# Mutating a minibinder against a Listeria cyclic nucleotide-binding protein

The target was a cyclic nucleotide-binding protein from Listeria.

Target sequence: MITIKDYETNLELKNLLEICYEHPKYNEKCKVLSTKKGDVLETQGSDGNKVYFILEGYFGVFIKGAIDASKKTSKPAIIRFLQKEDTFGLPHLFSNNWESKASLQSLGNGKVMAVDSVFLNGILERIDPKRNFILGQMDLTIKESRDFAELSFYKKEERIRKALLKCADVLGTFSPNGILLPKEITQEVLARYTSTSREYVACTIQLLTKKNMVRNKPKPLLILDKNKL

Starting binder sequence: SEEELKRLIRELDEEIARLLRTIEEAEREFFELKAKGMIGEALKAFEKYDPEFMRHKSKIVGILQRIEEVEEELEQ

Here is the predicted structure of the unmutated complex.
């Protein structure tokens, strides 16, 4: 059993989850949810009161272009991907009135632990009063925001190639023939991340397949030569 | 004192909240520019937010250092 003293210096998500599972108020304040593709756990614009810990599967953080609503008929953009050990909703630890600026949506079958934000903050104030866990998550968020913003510098084809590289680096798994992407990273998902159409993504992937840079069949997508992308 | 420690922890939380809001503002602006295809404007926005991130991080580090000093005083 991990002692409380260990939590003060190097709090990891698995330790925080164990504390929640063992807490007398677990059944009141925490809930494990199974999700399927398209499930929305938190909606942009709402006053959320939960923090979500990703236990299984893949999720997207979505933003609508509200400022350009009159010019836009397009689908929301994905600005970040979340997977096992990632967290959503940290701002709710700091204010009950924090309007959600993005939606959390499942990209396939998955599981999350939804934790009441006031309850979670009470735990963190005791075992991580210097906010090391939160600060670590914020550094990751800043890096992901920068990677998304940098896509603005590139034309559509290159944005798709860079998105494939990003997914390989962050979500990919090694296999004998290359880096395998999760099946949840579909052509539509890539279109949402790159601000392109599904059709344009399909065409680009077909071109990359002819160049032996990726393999689209069998699914999921396999990155054959990351260095040539 | 314990009163100073509580004040510093509240200041830490306030600065963390400011950094979180700055991240959200940057993401919204980046998305707007990307949706409009305005590459030059996206570069300018990117350059604007990096110094703000560093400013908030620097303040957070300073508060954490002061908290450590106060904690040592209370052990005596």
């Amino acid at each position: 059993m991990i002692t409380i003293k260990d939590y003060e210096t190097n709090l990891e998500l698995k330790n925080l989850l164990e504390i929640c599972y063992e807490h007398p108020k677990y059944n009141e304040k925490c809930k494990v949810l199974s999700t399927k593709k398209g499930d929305v756990l938190e909606t942009q614009g709402s006053d959320g009161n939960k923090v979500y810990f990703i236990l299984e599967g893949y999720f997207g953080v979505f933003i609508k272009g509200a400022i350009d609503a009159s010019k836009k008929t397009s689908k929301p953009a994905i600005i970040r991907f979340l997977q096992k050990e990632d967290t959503f909703g940290l701002p709710h630890l700091f204010s009950n009135n924090w309007e959600s600026k993005a939606s959390l949506q499942s990209l396939g079958n998955g599981k999350v632990m939804a934790v009441d934000s006031v309850f979670l903050n009470g735990i963190l104030e005791r075992i991580d009063p210097k906010r090391n866990f939160i600060l670590g998550q914020m550094d990751l968020t800043i890096k992901e925001s920068r990677d998304f913003a940098e896509l603005s510098f590139y034309k559509k084809e290159e944005r798709i190639r860079k998105a494939l590289l990003k997914c390989a680096d962050v979500l990919g798994t090694f296999s004998p023939n290359g880096i395998l992407l999760p099946k949840e990273i579909t052509q539509e998902v890539l279109a949402r991340y790159t601000s392109t159409s599904r059709e344009y993504v399909a065409c680009t992937i077909q071109l990359l397949t002819k160049k032996n840079m990726v393999r689209n069949k069998p699914k999921p997508l396999l990155i054959l030569d990351k260095n040539k992308l | 004192s314990e009163e100073e420690l509580k004040r510093l922890i509240r200041e830490l939380d306030e600065e963390i909240a400011r950094l979180l809001r700055t991240i959200e503002e940057a993401e919204r602006e980046f998305f707007e520019l990307k949706a409009k295809g305005m590459i030059g404007e996206a570069l300018k926005a990117f350059e604007k937010y990096d110094p703000e991130f560093m400013r908030h991080k620097s303040k957070i580090v300073g508060i954490l250092q002061r908290i450590e000093e106060v904690e040592e005083e209370l052990e005596q």

All structures and effects on binding here were computed rather than measured, and are presumably reasonable guesses.

## E75R

Binder E75, near the end of helix 2, had no lasting contact with the target. With E75R, predicted engagement was comparable to that of the parent, the best design so far, which was kept. The arginine found no partner either, probably lying too far from the interface.

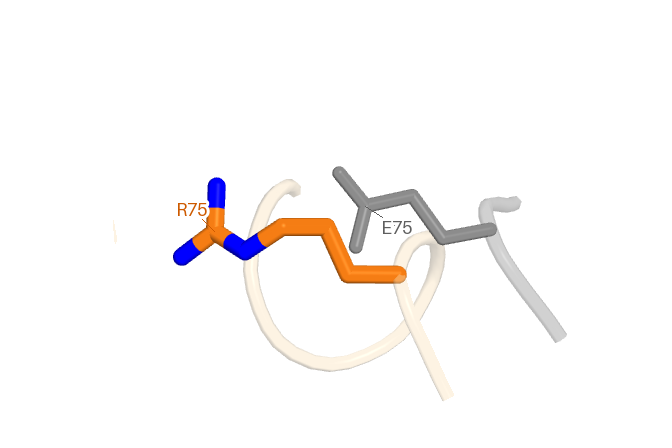
E75R, with the old side chain gray and the new orange; target residues, blue elsewhere, are too distant to appear. Each close-up shows one of several predicted models, with close polar atoms joined by dashes; the text follows the consensus of the predictions, so the two can differ.

## E27H/L64W

On helix 1, E27 formed a salt bridge with target R80, while L64 on helix 2 lay against target K130. The E27H/L64W mutant showed essentially unchanged predicted binding and was set aside. H27 lost the bridge but hydrogen-bonded to target S145, and W64 contacted target Y7, K130 and L135. Gains and losses may have cancelled.

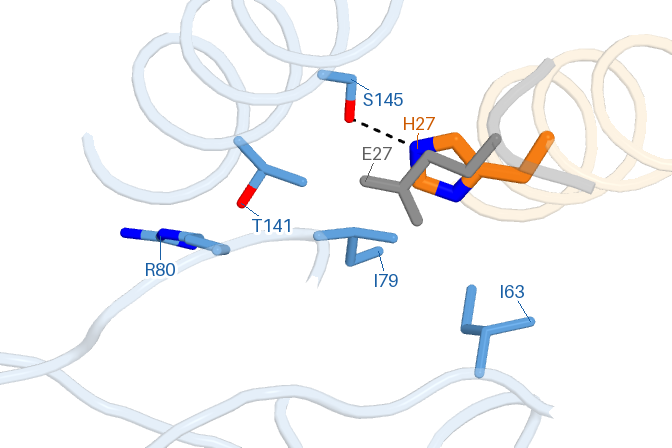
E27H beside target I79, R80 and S145.

## I9Y/A35R

Neither I9 nor A35, toward opposite ends of helix 1, touched the target consistently. Set against the parent, I9Y/A35R was predicted to bind better, and it became the new parent. Y9 rested on target loop residues P129 and K130, while R35 only grazed target A66, D68 and S74. The aromatic packing seemed the likelier contributor, but neither mutation was tested alone.

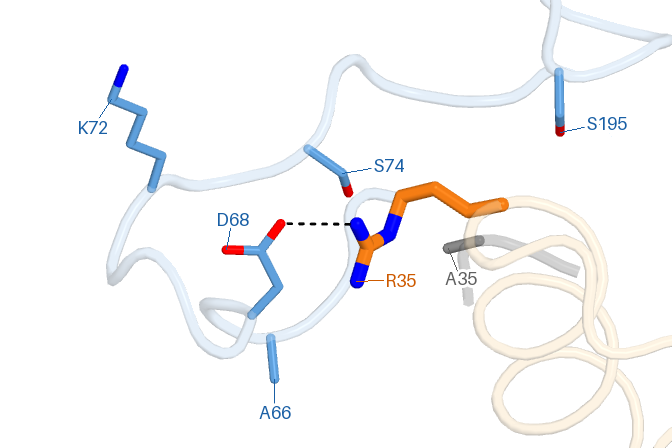
A35R near target A66, D68 and S74.

## I23F/D50Y

I23 on helix 1 touched target I142, and D50 on helix 2 paired with target R146. I23F/D50Y left modelled engagement about level, and the parent stayed. F23 reached target S145 as well as I142, whereas Y50 had no stable partner. Extra packing may have offset the lost salt bridge, or neither mattered much.

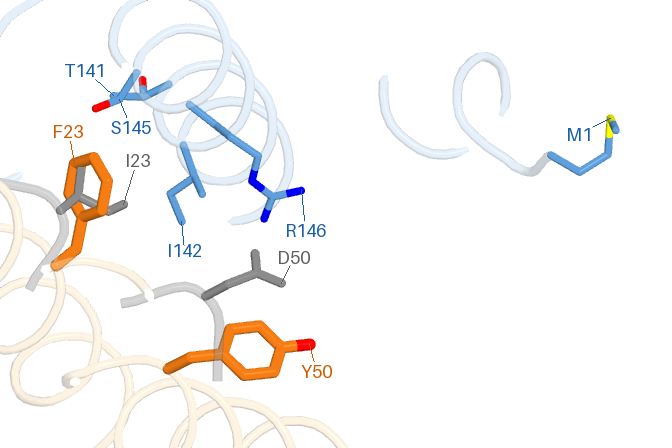
I23F/D50Y with target I142, S145 and R146.

## E24W

E24 on helix 1 hydrogen-bonded to target W98 and lay against both it and target K101. The E24W mutant showed poorer predicted binding and was dropped. W24 kept only K101, and binder A17 also lost touch with W98. A bulky indole was apparently a poor substitute for a hydrogen-bond acceptor beside this loop.

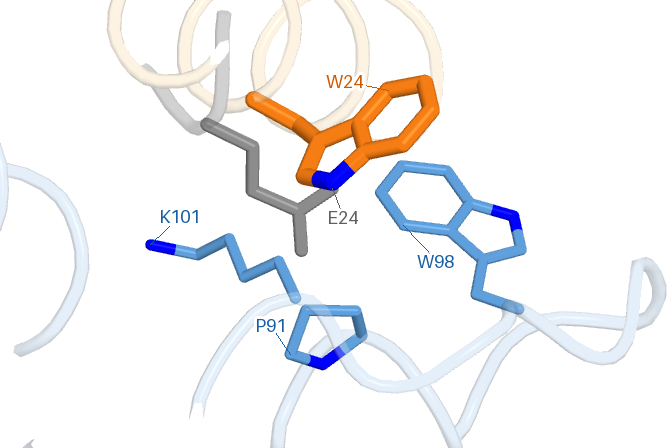
E24W with target P91, W98 and K101.

## Y9Q/E24L/E27H/E68K

In the parent, Y9 touched target P129 and K130, E24 bonded to target W98, E27 paired with target R80, and E68 brushed K130. Against that parent, Y9Q/E24L/E27H/E68K was far inferior in predicted binding and was discarded. Q9 scarcely reached P129, L24 lost W98, H27 lost the salt bridge, and K68 had no regular contact. The losses probably added up, though their shares could not be separated.

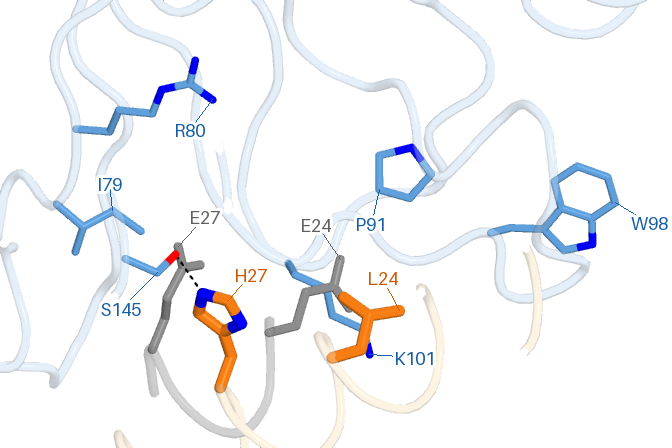
E24L and E27H with target R80, W98, K101 and S145.

## E24F

Binder E24 still held its hydrogen bond to target W98. E24F reduced predicted engagement and was not kept. The ring contacted target P91, W98 and K101 but could not make that bond, and binder A17 again lost W98. All three hydrophobic replacements shared these losses, suggesting that the glutamate helped seat the target loop in this parent.

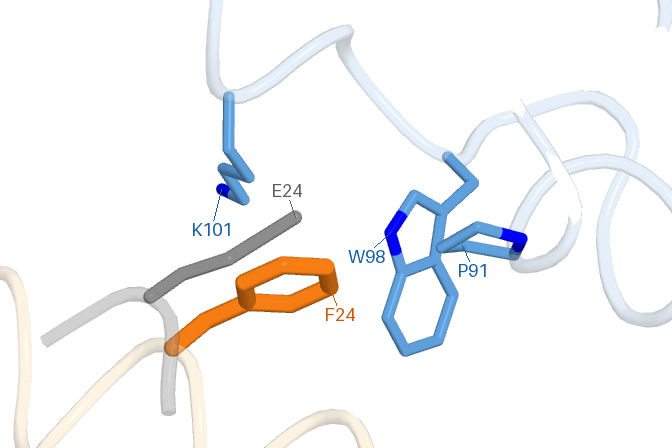
E24F with target P91, W98 and K101.

## D13N/K34H

On helix 1, D13 formed a salt bridge with target R131, while K34 lay among target F148, L151, S152, R159 and S195 and bonded to the backbone of target Y193. The D13N/K34H mutant showed much the same computed binding, so the parent stood. N13 hydrogen-bonded to R131, and H34 to S152, S195 and the F148 backbone. One set of polar contacts seemingly replaced another.

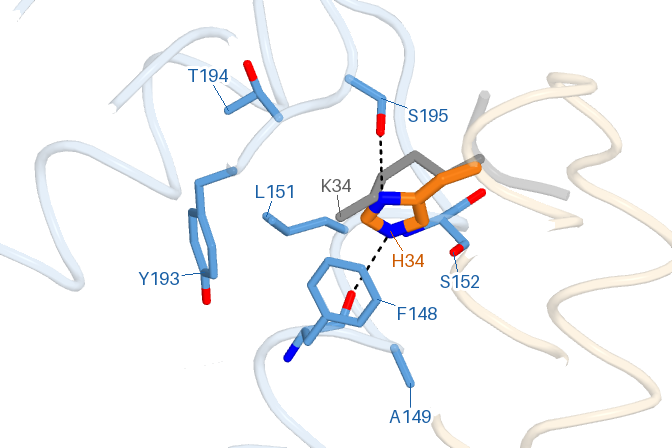
K34H among target F148, S152, Y193 and S195.

## A17G

The methyl of A17, midway along helix 1, touched target W98. Compared with the parent, A17G was indistinguishable in predicted binding and was not adopted. Glycine hardly reached W98, implying that this small contact contributed little.

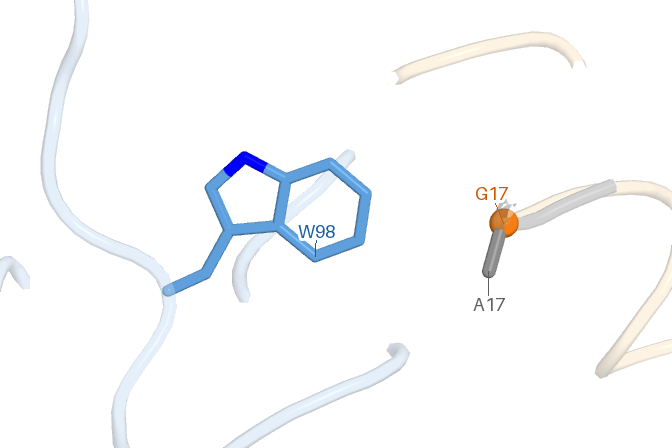
A17G beside target W98.

## A42Y

A42 on helix 2 sat against target S152 and F153. Predicted engagement with A42Y was comparable, and alanine stayed. The tyrosine kept both contacts and added target A149, so there seemed to be room for a ring but little reward.

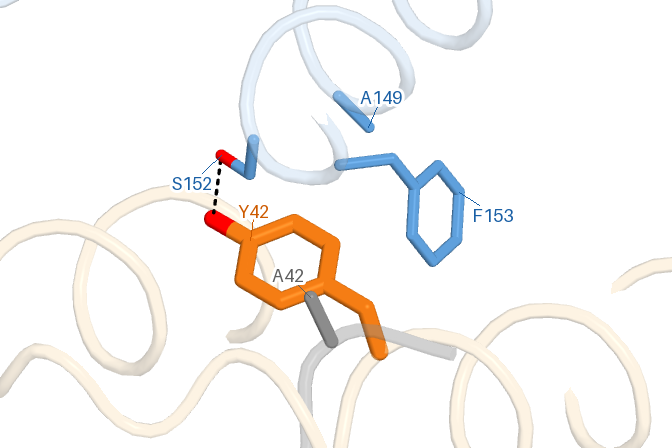
A42Y with target A149, S152 and F153.

## L19V/K34W/S58Y/L64Q

Binder L19 touched target M138, K34 occupied the site between target F148 and Y193, S58 had no steady partner, and L64 touched target K130. The L19V/K34W/S58Y/L64Q mutant showed weaker predicted binding and was dropped. V19 kept M138, Y58 remained free, and Q64 hydrogen-bonded to target N132 and the K130 backbone. W34 retained only target S195, making a poorly fitting indole a plausible but unproven cause.

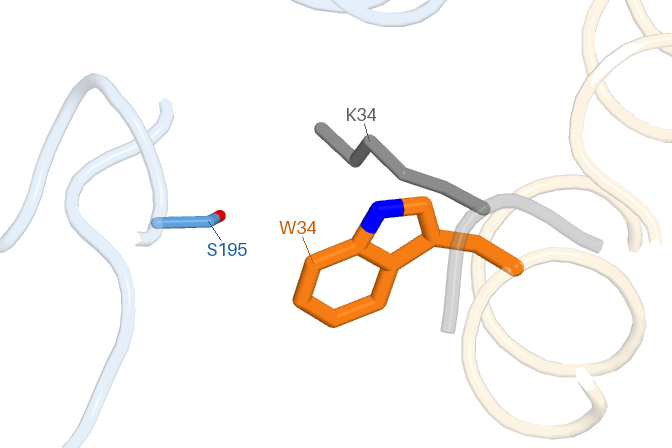
K34W beside target S195, with the old binder laid onto the new pose.

## L20E/V61A

L20 on helix 1 nestled among target P91, F94, W98 and M138, and V61 on helix 2 touched target I2 and Y7. Set against the parent, L20E/V61A was predicted to bind far worse and was rejected. E20 lost F94 and M138, and A61 lost both partners. Placing a carboxylate in a hydrophobic patch was probably costly, although V61A may have contributed.

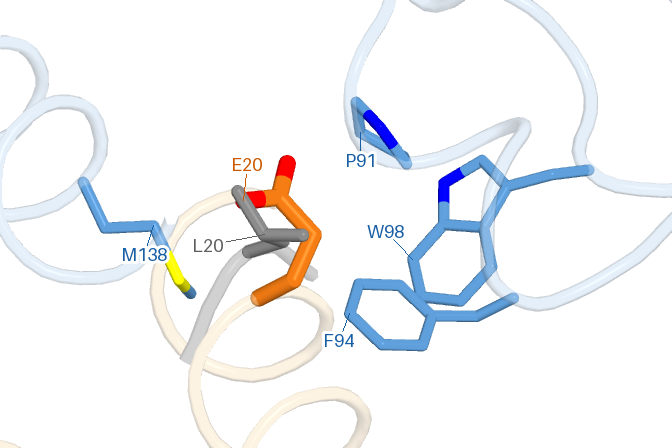
L20E among target P91, F94, W98 and M138.

## K34R

Binder K34 made its hydrogen bond to the backbone of target Y193. K34R improved predicted engagement and was carried forward. Despite the nearby positive charge of target R159, the arginine kept that bond and added others to target S152, S195 and the F148 backbone. Bridging both backbone sites may have helped, since lysine and histidine had each bonded to only one.

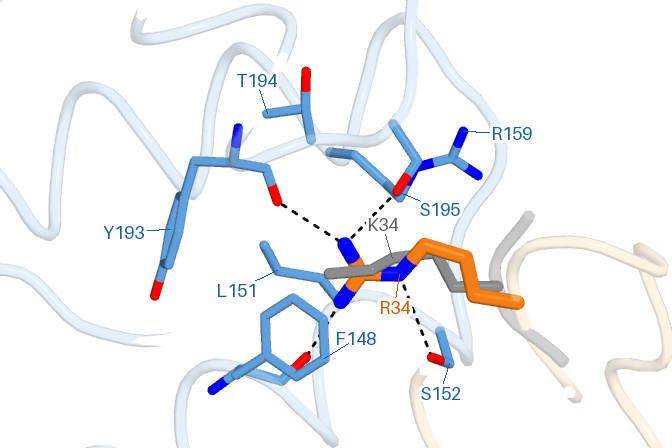
K34R among target F148, S152, R159, Y193 and S195.

## A17F/L20M/E27D/L43K

Binder A17 touched target W98, L20 filled the adjoining hydrophobic patch, E27 paired with target R80, and L43 on helix 2 touched target F153. The A17F/L20M/E27D/L43K mutant showed better predicted binding and became the parent.

F17 spread across target P91, F94, S95 and W98, while M20 contacted target L90, P91, F94 and M138. D27 kept the salt bridge and K43 kept F153. Fuller coverage of the patch was a likely reason, though no mutation was isolated. Binder E24 lost its bond to W98, so that bond was dispensable here, perhaps because F17 now supported the loop.

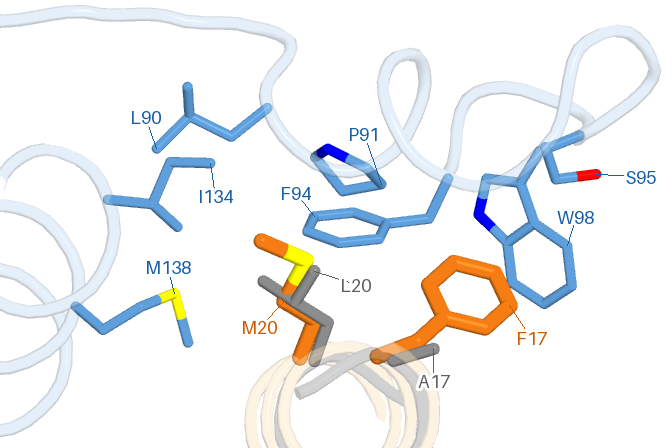
A17F and L20M with target L90, P91, F94, W98 and M138.

## D27K/R28S/R34H/K43L

Binder D27 paired with target R80, R28 bonded to the backbone of target K64, R34 bridged target F148 and Y193, and K43 touched target F153. Beside the parent, D27K/R28S/R34H/K43L was inferior in modelled binding and was discarded. The binder shifted on the target: K27 and S28 made only glancing contacts and H34 had no hydrogen bonds, although L43 added target A149 and E150. Reversing the charge facing R80 may have combined with the lost bonds to move it.

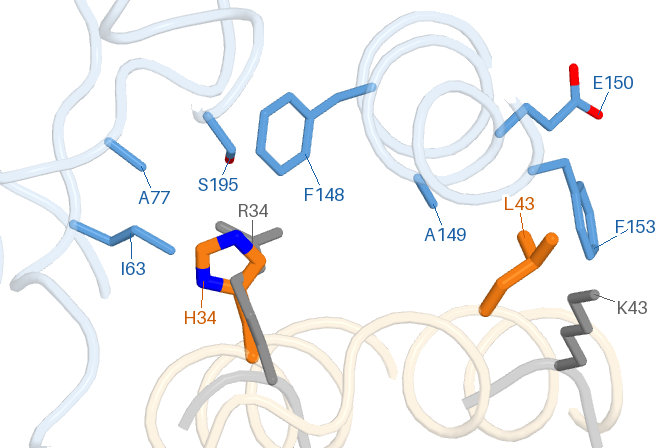
R34H and K43L with target I63, F148 and F153, with the old binder laid onto the new pose.

## R34Q

Binder R34 hydrogen-bonded to target F148, S152, Y193 and S195. R34Q left predicted engagement comparable, and arginine was retained. Glutamine stayed packed in the site but kept only the bond to S195. The full network therefore seemed unnecessary in this parent, and hydrogen bonds alone did not explain the preferences at this position.

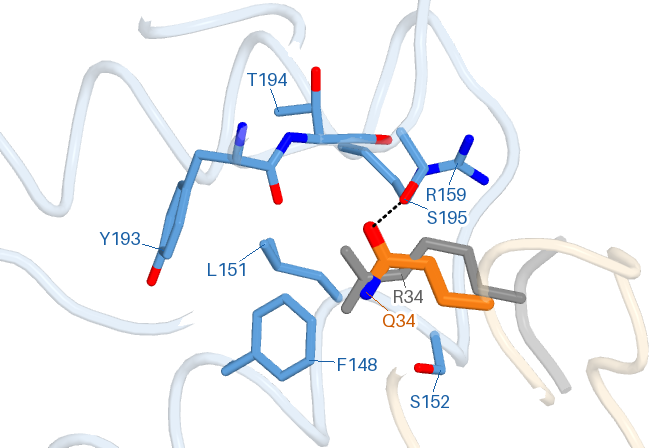
R34Q among target F148, S152, R159 and S195.

## The resulting design and what the target wanted

The best design carried I9Y/A17F/L20M/E27D/K34R/A35R/L43K. It had a confidently modelled interface and was predicted to bind far better than the starting design.

Final binder sequence: SEEELKRLYRELDEEIFRLMRTIEEADREFFELRRKGMIGEAKKAFEKYDPEFMRHKSKIVGILQRIEEVEEELEQ

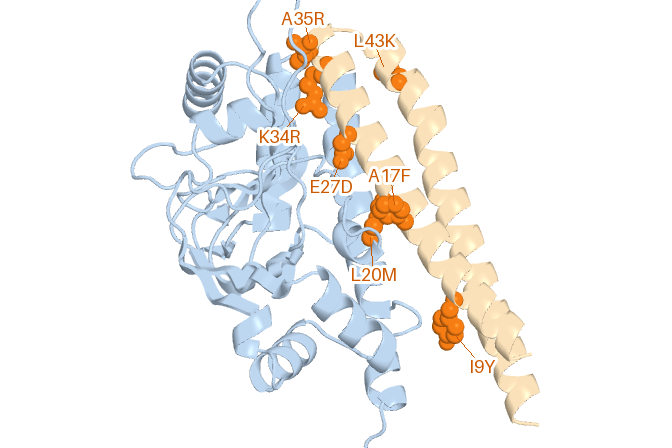
The final complex, with the target pale blue, the binder pale orange and the mutated side chains as orange spheres.

The predictions favored an interface carried mainly by helix 1. Nonpolar side chains at binder positions 16, 17, 19, 20 and 23 covered the target surface around P91, F94, W98, M138 and I142, flanked by the binder's aromatic Y9 and F31. An acid at binder position 27 suited target R80, although histidine was tolerated alongside L64W. Position 34 favored a long hydrogen-bond donor, with arginine ahead of lysine and glutamine later matching arginine. Helix 2 added packing around target F153 and salt bridges to target K130, D139 and R146, though D50's bridge was expendable alongside I23F.

The predictions argued against aromatic replacements for binder E24, at least while position 17 was alanine. Less certainly, since these came in combined mutants, they also disfavored an acid at 20, lysine at 27 and tryptophan at 34.